The starting design is a nanobody of 116 residues, set against a largely helical surface of a DUF6922 domain-containing protein from Bellilinea. All structures and outcomes here come from computational prediction rather than measurement and may not reflect real binding.

Target sequence: MTNSDRTGLPEFLRSLFWDVDFNRLNWDAHREYIAGRILESGNWNAIRWLRTTWGDDALRAYLLSRKGRGLSPPQLRYWQVVLNLPSDEVDVWIARLKTGIWEKRISG

Starting nanobody: QVQLQESGGGLVQAGGSLRLSCVASGRSLSDDALVWFRQAPGKERKFVAAIREGRTYYAESVKGRFTISRDNAKNTVHLQMNSLKPEDTAVYYCHSPKYGSPDDYWGKGTQVTVSS

Predicted structure:
């Protein structure tokens, strides 16, 4: 789409990035920020776009490097089954949520 | 090519039980994840339960009450829902995500209504 060519992001993502200047977001420059927001709060269109744009290998590596930070237990279980994440690691990530260490909003 | 169809929804009294089924056609999904989501009116779809290669996972709100199982011979996944509560009222969707393929499959949904 023409809007995605100019910003690197399709227009339907605008509402998800309400707190920044969406026209200045660039996928190549802001990948982890954009991915984090989509994984935390994106609808299914946003999730599909991210998986198409970045790929599941990159998403798997991203979640592993961040140790699942920013995601709720239901979200972590979903991505565990989709991306075949190691059970022993995901179990640890979910256990840490019970200690109250997480700073990010939890949604499911 | 893959099509998913849910069935088994309906109206039930609180404390009752329902058994949902999700039948896949077009291809066998024996190694794929199958996930149940539900969507209450005015809310986002929420994860309910998942099965992958015999391992099962449940949302905390349904753990102990719901059981997901797979019948590979019939290419079908079931969700046995016991001790139903009004909070379980939702449209239930089955979903078949696949690693490496952003094209995913969803059923049309089946309504579950739990009256008090």
């Amino acid at each position: 789409m023409t809007n995605s060519d100019r910003t690197g992001l399709p227009e339907f993502l605008r509402s998800l990035f309400w707190d920044v200047d969406f026209n200045r977001l660039n996928w190549d420059a802001h990948r982890e920020y954009i991915a984090g927001r989509i994984l935390e709060s994106g609808n299914w269109n946003a999730i599909r776009w991210l998986r198409t744009t970045w790929g599941d290998d990159a998403l798997r590596a991203y979640l592993l490097s961040r140790k699942g930070r920013g995601l709720s237990p239901p979200q972590l279980r979903y991505w565990q089954v989709v991306l075949n994440l190691p059970s022993d690691e995901v179990d640890v990530w979910i256990a840490r949520l019970k200690t109250g260490i997480w700073e990010k909003r939890i949604s499911g | 090519q893959v099509q998913l169809q849910e069935s088994g929804g309906g109206l039930v009294q609180a404390g009752g039980s329902l058994r949902l089924s999700c039948v896949a056609s077009g291809r066998s999904l024996s190694d794929d994840a199958l996930v149940w989501f539900r969507q209450a009116p005015g809310k986002e779809r929420k994860f309910v339960a998942a099965i992958r290669e015999g391992r099962t996972y449940y949302a905390e709100s349904v753990k102990g009450r719901f059981t997901i199982s797979r019948d590979n011979a019939k290419n079908t996944v079931h969700l046995q829902m016991n001790s139903l509560k009004p909070e379980d009222t939702a449209v239930y969707y089955c979903h078949s995500p696949k690693y490496g393929s952003p094209d995913d499959y969803w059923g049309k949904g089946t309504q579950v209504t739990v009256s008090s």

Residues are numbered sequentially along each chain, not by an antibody scheme. The nanobody uses its framework as well as its three binding loops, CDR1 to CDR3. Its Val35, Phe37, Phe47, His95 and Trp106 cover a patch formed largely by the target's Trp44, Pro74 and Tyr78. Its Ala33, Ala50, Arg52 and Tyr57 gather around the target's Val81, while CDR3 runs past the target's Arg48, Arg51 and Asp56. This design is the first lead, and each round makes substitutions in the current lead.

## Round 1: R52K

How does the R52K variant, altered in CDR2, compare with the current lead in predicted affinity?

Result: It is predicted to match the lead closely, and the lead stays.

The binder's Arg52 hydrogen-bonds to the backbone of the target's Val81 and rests against Val81 and Asn84. Lysine keeps both interactions with Val81 and hydrogen-bonds to Asn84. Both side chains are long and positively charged, which probably lets either reach the backbone carbonyl.

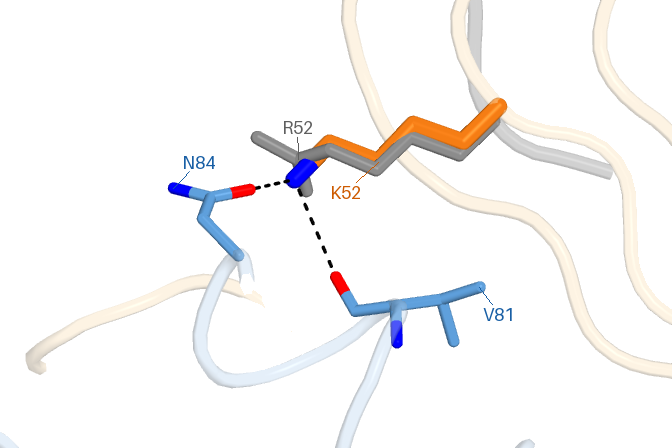
R52K beside the target's Val81 and Asn84, with the old side chain in gray, the new one in orange and target residues in blue. Here and below, any dashes link polar atoms that lie close in one sampled model; the text follows the consensus of the predictions, so the two can differ.

## Round 2: G100A and S101K

Are G100A and S101K, neighbors in CDR3, likely to harm binding?

Result: Yes, they are likely very harmful and are dropped.

The binder's Gly100 and Ser101 make backbone hydrogen bonds to the target's Asp56 and Arg51, respectively. Both bonds vanish, and the new residues only graze the target's Arg48. The binder's Tyr99 also loses hold of the target's Asp56 and Asp57, and its Tyr57 no longer bonds to Gln80. The loop may need glycine's flexibility, or lysine may be repelled by the target's arginines; the pair cannot separate these explanations.

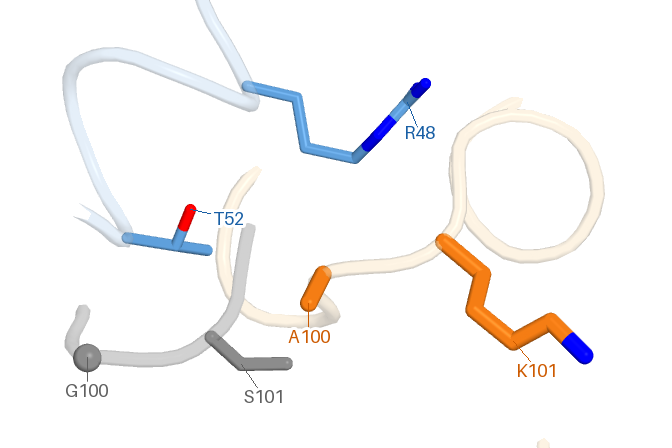
G100A and S101K near the target's Arg48 and Thr52, with the old binder overlaid on the new pose.

## Round 3: R52Q and P102A

Is complex formation favored or disfavored by R52Q in CDR2 together with P102A in CDR3?

Result: It is strongly disfavored in the prediction, so the lead stands.

The model finds no reliable placement for this variant. Glutamine can donate hydrogen bonds but lacks arginine's reach and charge. Alanine replaces a rigid proline that lies against the target's Arg51 and Thr52. Either change could be responsible.

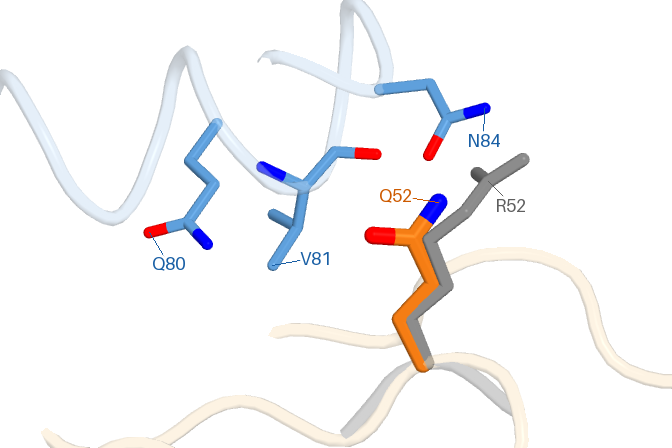
R52Q overlaid on the earlier pose, near the target's Gln80, Val81 and Asn84.

## Round 4: R52F

How does the R52F variant compare with the current lead in expected affinity?

Result: It is expected to fall far short and is set aside.

No dependable complex emerges. A phenylalanine ring could in principle cover the target's Val81, but it cannot hydrogen-bond to that residue's backbone. Hydrophobic bulk appears to be a poor replacement for arginine here.

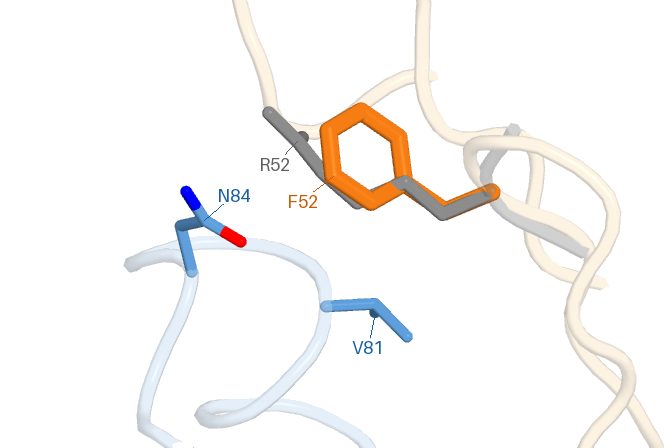
R52F overlaid on the earlier pose, beside the target's Val81 and Asn84.

## Round 5: R52A

Is R52A likely to harm binding?

Result: Yes, the predicted harm is large, and Arg52 stays.

The binder's position again becomes uncertain. Alanine is too small to cause crowding, so the likely problem is what it removes: the charged tip and the long chain that meet the target's Val81.

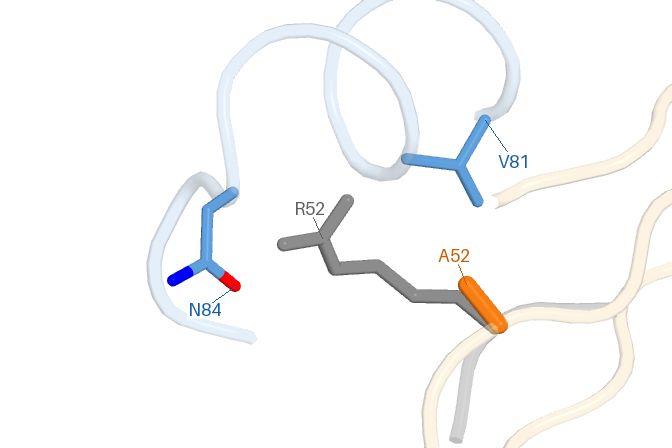
R52A overlaid on the earlier pose, with the target's Val81 and Asn84.

## Round 6: Y57R

Does Y57R, in CDR2, favor or disfavor complex formation?

Result: The complex is predicted to be strongly disfavored, and the lead is unchanged.

The binder's Tyr57 lies across the target's Arg77, Gln80 and Val81 and hydrogen-bonds to Gln80. With arginine there, the model cannot settle on an arrangement. Losing the flat ring may be costly, and a positive charge near the target's Arg77 could add repulsion.

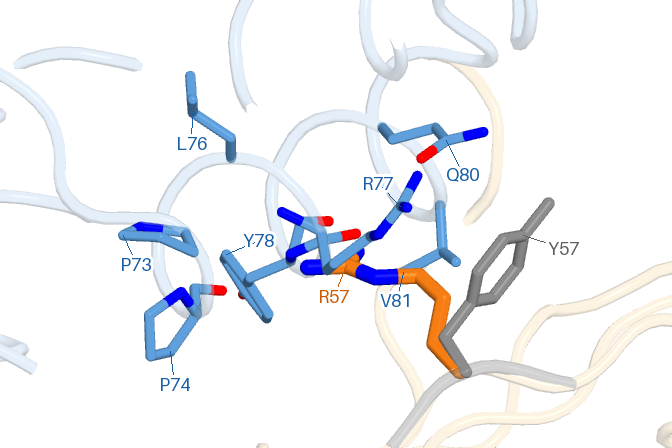
Y57R overlaid on the earlier pose, near target residues including Arg77, Gln80 and Val81.

## Round 7: Y57L

How does the Y57L variant measure up to the current lead in modelled affinity?

Result: It is predicted to fall well below the lead and is discarded.

Leucine still touches the target's Gln80 and Val81, but gives up the contact with Arg77 and the hydrogen bond to Gln80. Since an uncharged replacement also fares badly, repulsion cannot be the whole explanation at this position. Tyrosine's broad ring and polar tip seem to fit this helix better.

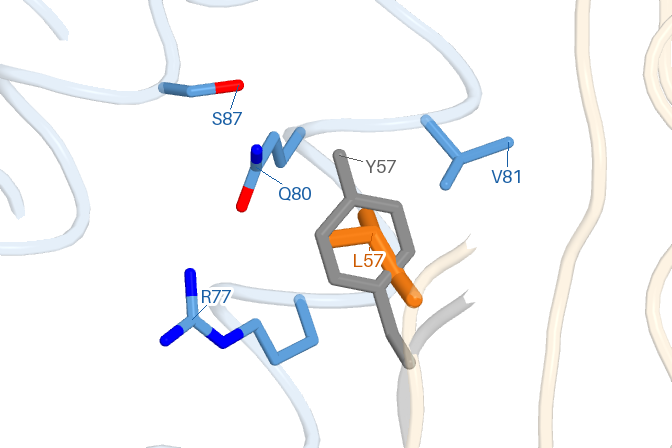
Y57L with the target's Arg77, Gln80, Val81 and Ser87.

## Round 8: Y99Q and D104A

Are the CDR3 substitutions Y99Q and D104A likely to harm binding?

Result: No, they are likely neutral together, and the lead is retained.

The binder's Tyr99 contacts the target's Asp56, Arg60 and Leu83 and hydrogen-bonds to Asp57; glutamine instead rests on Arg51 and Asp56. Ala104 gives up the salt bridge from Asp104 to the target's Arg48.

The interface also rearranges. The backbone bond to the target's Arg51 passes from the binder's Lys98 to its Pro97, and its Tyr57 loses the links to Arg77 and Gln80. Meanwhile, the binder's Phe47 gains contact with the target's Val81, and its Arg52 bonds to the backbone of Val82. These gains may offset the losses.

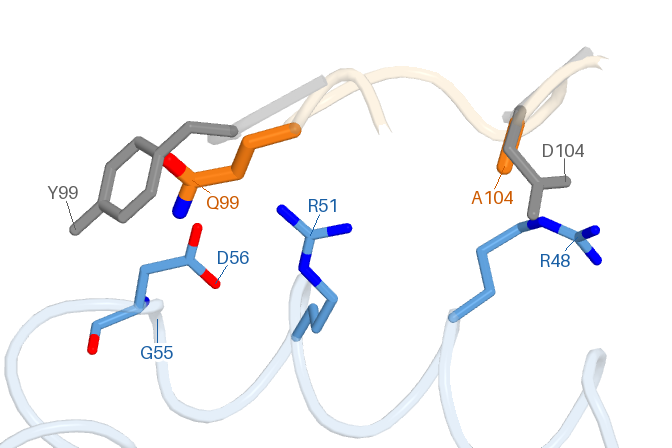
Y99Q and D104A near the target's Arg48, Arg51 and Asp56, with the old binder overlaid on the new pose.

## Round 9: G100F and P102A

Is complex formation favored or disfavored by G100F with P102A, both in CDR3?

Result: It is heavily disfavored in the model, so neither is kept.

No trustworthy pose is found. Glycine permits unusual backbone angles and proline restricts them, so replacing both may reshape the stretch that meets the target's Arg51, Thr52 and Asp56. Their separate effects remain unknown.

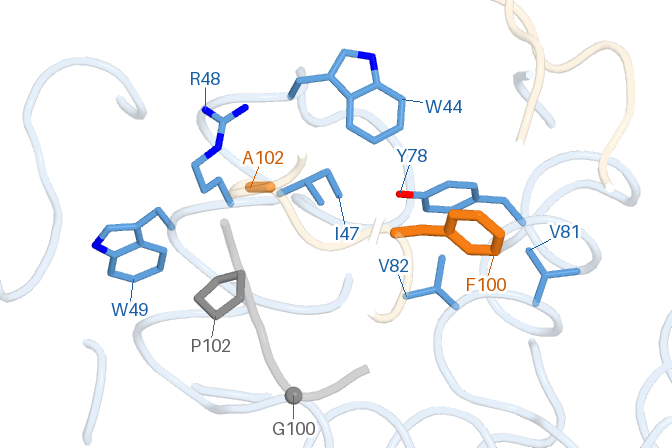
G100F and P102A overlaid on the earlier pose, with target residues including Trp44, Arg48 and Tyr78.

## Round 10: D104Y

How does the D104Y variant compare with the current lead in predicted affinity?

Result: It is predicted to fall short, and Asp104 remains.

Tyrosine leans on the target's Arg48 without forming a salt bridge. The binder's Glu60 gains contact with the target's Lys98, but its Arg52 stops packing against Val81 and its Tyr57 loses the links to Arg77 and Gln80. Alanine was tolerated at 104 alongside Y99Q, so the missing charge may not be the only cause; the bulky ring may also shift the binder.

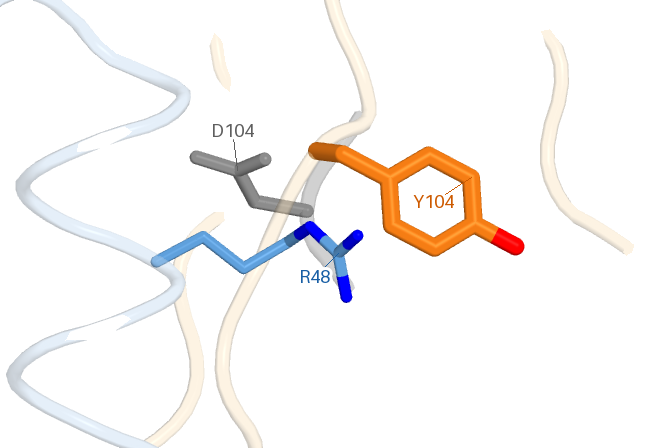
D104Y beside the target's Arg48, with the old binder overlaid on the new pose.

## Round 11: R52L and G100A

Are R52L in CDR2 and G100A in CDR3 likely to harm binding?

Result: Yes, severe harm is expected, and the pair is rejected.

The model cannot place the binder with any certainty. Leucine's side chain offers no hydrogen bond to the target's Val81, and alanine may strain the loop near the target's Asp56. Earlier rounds make the loss of Arg52 a plausible cause, leaving the role of G100A unresolved.

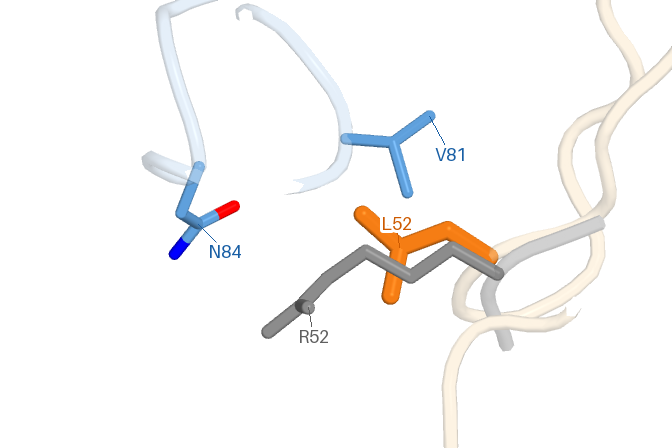
R52L with the target's Val81 and Asn84.

## Round 12: R52S

Does R52S favor or disfavor complex formation?

Result: The prediction strongly disfavors it, and the lead holds.

Serine scarcely reaches the target's Val81, and in CDR3 the binder's Ser101 loses its backbone bond to the target's Arg51. Polarity alone appears insufficient at position 52. Only arginine and lysine have held up, suggesting a need for length and positive charge.

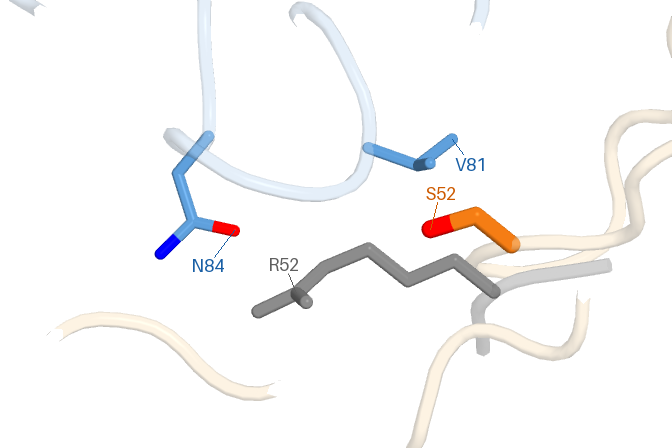
R52S with the target's Val81 and Asn84.

## Round 13: S101D

How does the S101D variant, altered in CDR3, compare with the current lead in expected affinity?

Result: It is predicted to outperform the lead and takes its place.

Aspartate keeps serine's backbone hydrogen bond to the target's Arg51 and adds no contact, so the contacts do not explain the gain. Its negative charge may suit a surface bearing the target's Arg48 and Arg51 even at a distance. That would fit the poor showing of lysine in round 2, though glycine was also replaced there.

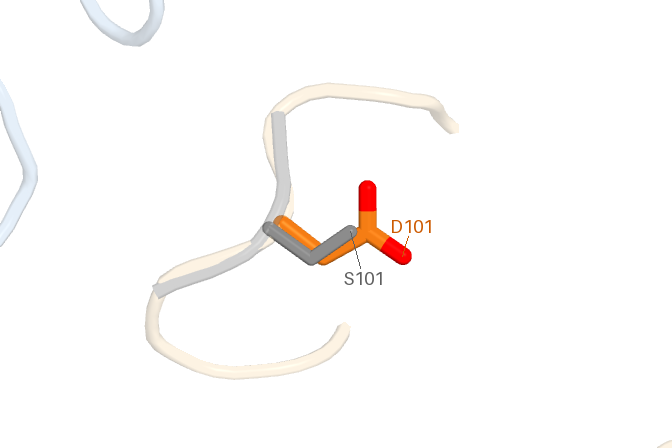
S101D, with no target residue near enough to be drawn.

## Round 14: P97A and D104E

Are P97A and D104E, both in CDR3, likely to harm binding?

Result: No, they are likely beneficial, and both join S101D in the current lead.

Ala97 rests on the target's Val82 as proline did, and Glu104 preserves the salt bridge to the target's Arg48. The binder's Ala33 now also touches Val82 and its His95 reaches Trp44, while its Arg52 loses contact with Asn84. A freer backbone or a longer acidic side chain may let the binder settle onto these hydrophobic target residues, but neither substitution can be credited alone.

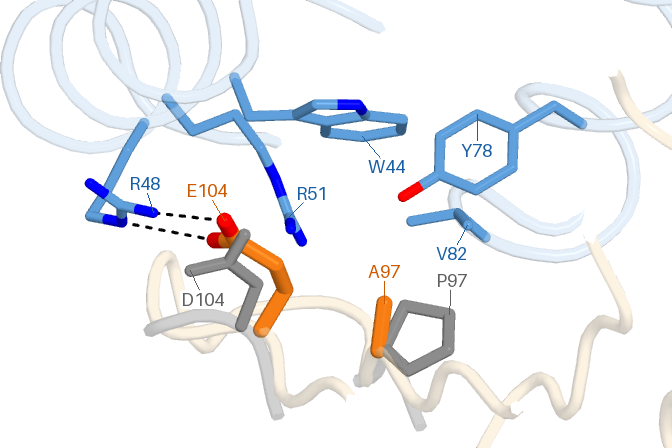
P97A and D104E with the target's Trp44, Arg48, Arg51, Tyr78 and Val82.

## Round 15: L34M and E53D

Is complex formation favored or disfavored by L34M in CDR1 with E53D in CDR2?

Result: Neither; it is predicted to be essentially unaffected, and the pair is not carried forward.

Neither position makes lasting contact with the target before or after these conservative changes. A hydrogen bond that the current lead makes from its Arg55 to the target's Asn84 disappears at little apparent cost.

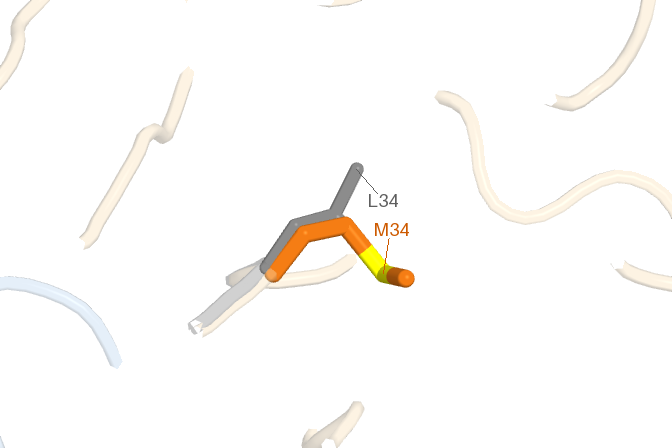
L34M, with no target residue close enough to appear.

## Round 16: V35Y and Y99W

How does the variant with V35Y in CDR1 and Y99W in CDR3 compare with the current lead in predicted affinity?

Result: It is predicted to trail far behind and is dropped.

The model yields no convincing complex. The binder's Val35 sits against the target's Tyr78, where a large ring may not fit. Tryptophan at 99 adds bulk and removes the tyrosine hydroxyl near the target's Asp57. Crowding at either site is possible.

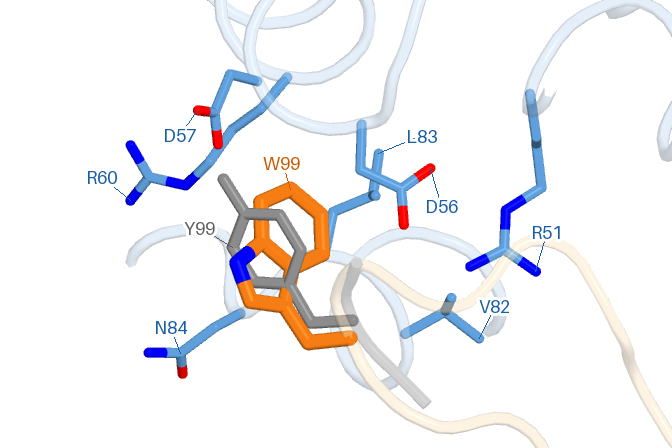
Y99W overlaid on the earlier pose, near target residues including Asp56, Asp57, Arg60 and Leu83.

## Round 17: Y57R and Y99G

Are Y57R in CDR2 and Y99G in CDR3 likely to harm binding?

Result: Yes, they are likely very harmful, and the current lead stays.

The binder has no well-defined position. The pair removes its Tyr57, which now hydrogen-bonds to the target's Ser87 as well as Gln80, and the Tyr99 ring beside the target's Asp56, Arg60 and Leu83. Y57R alone was very damaging in round 6, so this says little about glycine at 99.

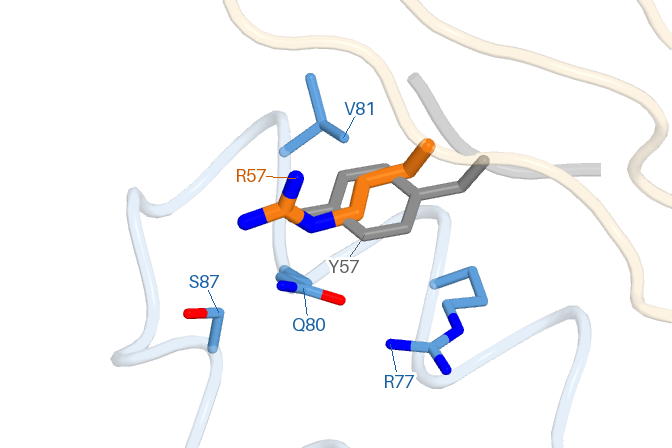
Y57R with the target's Arg77, Gln80, Val81 and Ser87.

## The final design and what the target wants

The best design carries P97A, S101D and D104E. It is predicted to bind far better than the start, and its interface is modelled with confidence.

Final nanobody: QVQLQESGGGLVQAGGSLRLSCVASGRSLSDDALVWFRQAPGKERKFVAAIREGRTYYAESVKGRFTISRDNAKNTVHLQMNSLKPEDTAVYYCHSAKYGDPDEYWGKGTQVTVSS

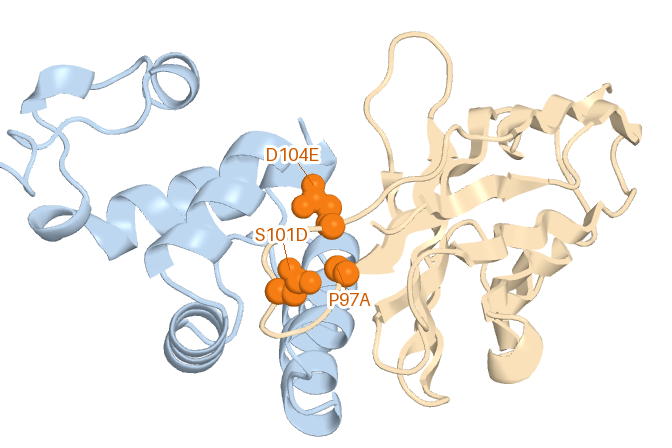
The final complex, with the target in pale blue, the binder in pale orange and the side chains that differ from the start as orange spheres.

The predictions favor keeping hydrophobic cover over the target's Trp44, Tyr78, Val81 and Val82. The binder's Ala33, Val35, Phe37, Phe47, Ala50, His95, Ala97 and Trp106 supply it, though most were never varied. The clearest preferences lie in CDR2: arginine or lysine at 52, reaching the backbone of the target's Val81, and tyrosine at 57, lying along the target's Arg77, Gln80 and Val81.

In CDR3, the predictions favor preserving backbone bonds to the target's Arg51 and Asp56, with aspartate at binder position 101 and, as a pair, alanine at 97 and glutamate at 104, the latter facing the target's Arg48. Gly100 and Pro102 are safest left alone, although they were changed only in combinations. Tyr99 can give way to glutamine, at least alongside D104A.

The predictions argue against short or uncharged side chains at 52, arginine or leucine at 57, and tyrosine at 104. On the weaker evidence of paired substitutions, they also caution against lysine at 101 and added bulk at 35, 99 or 100.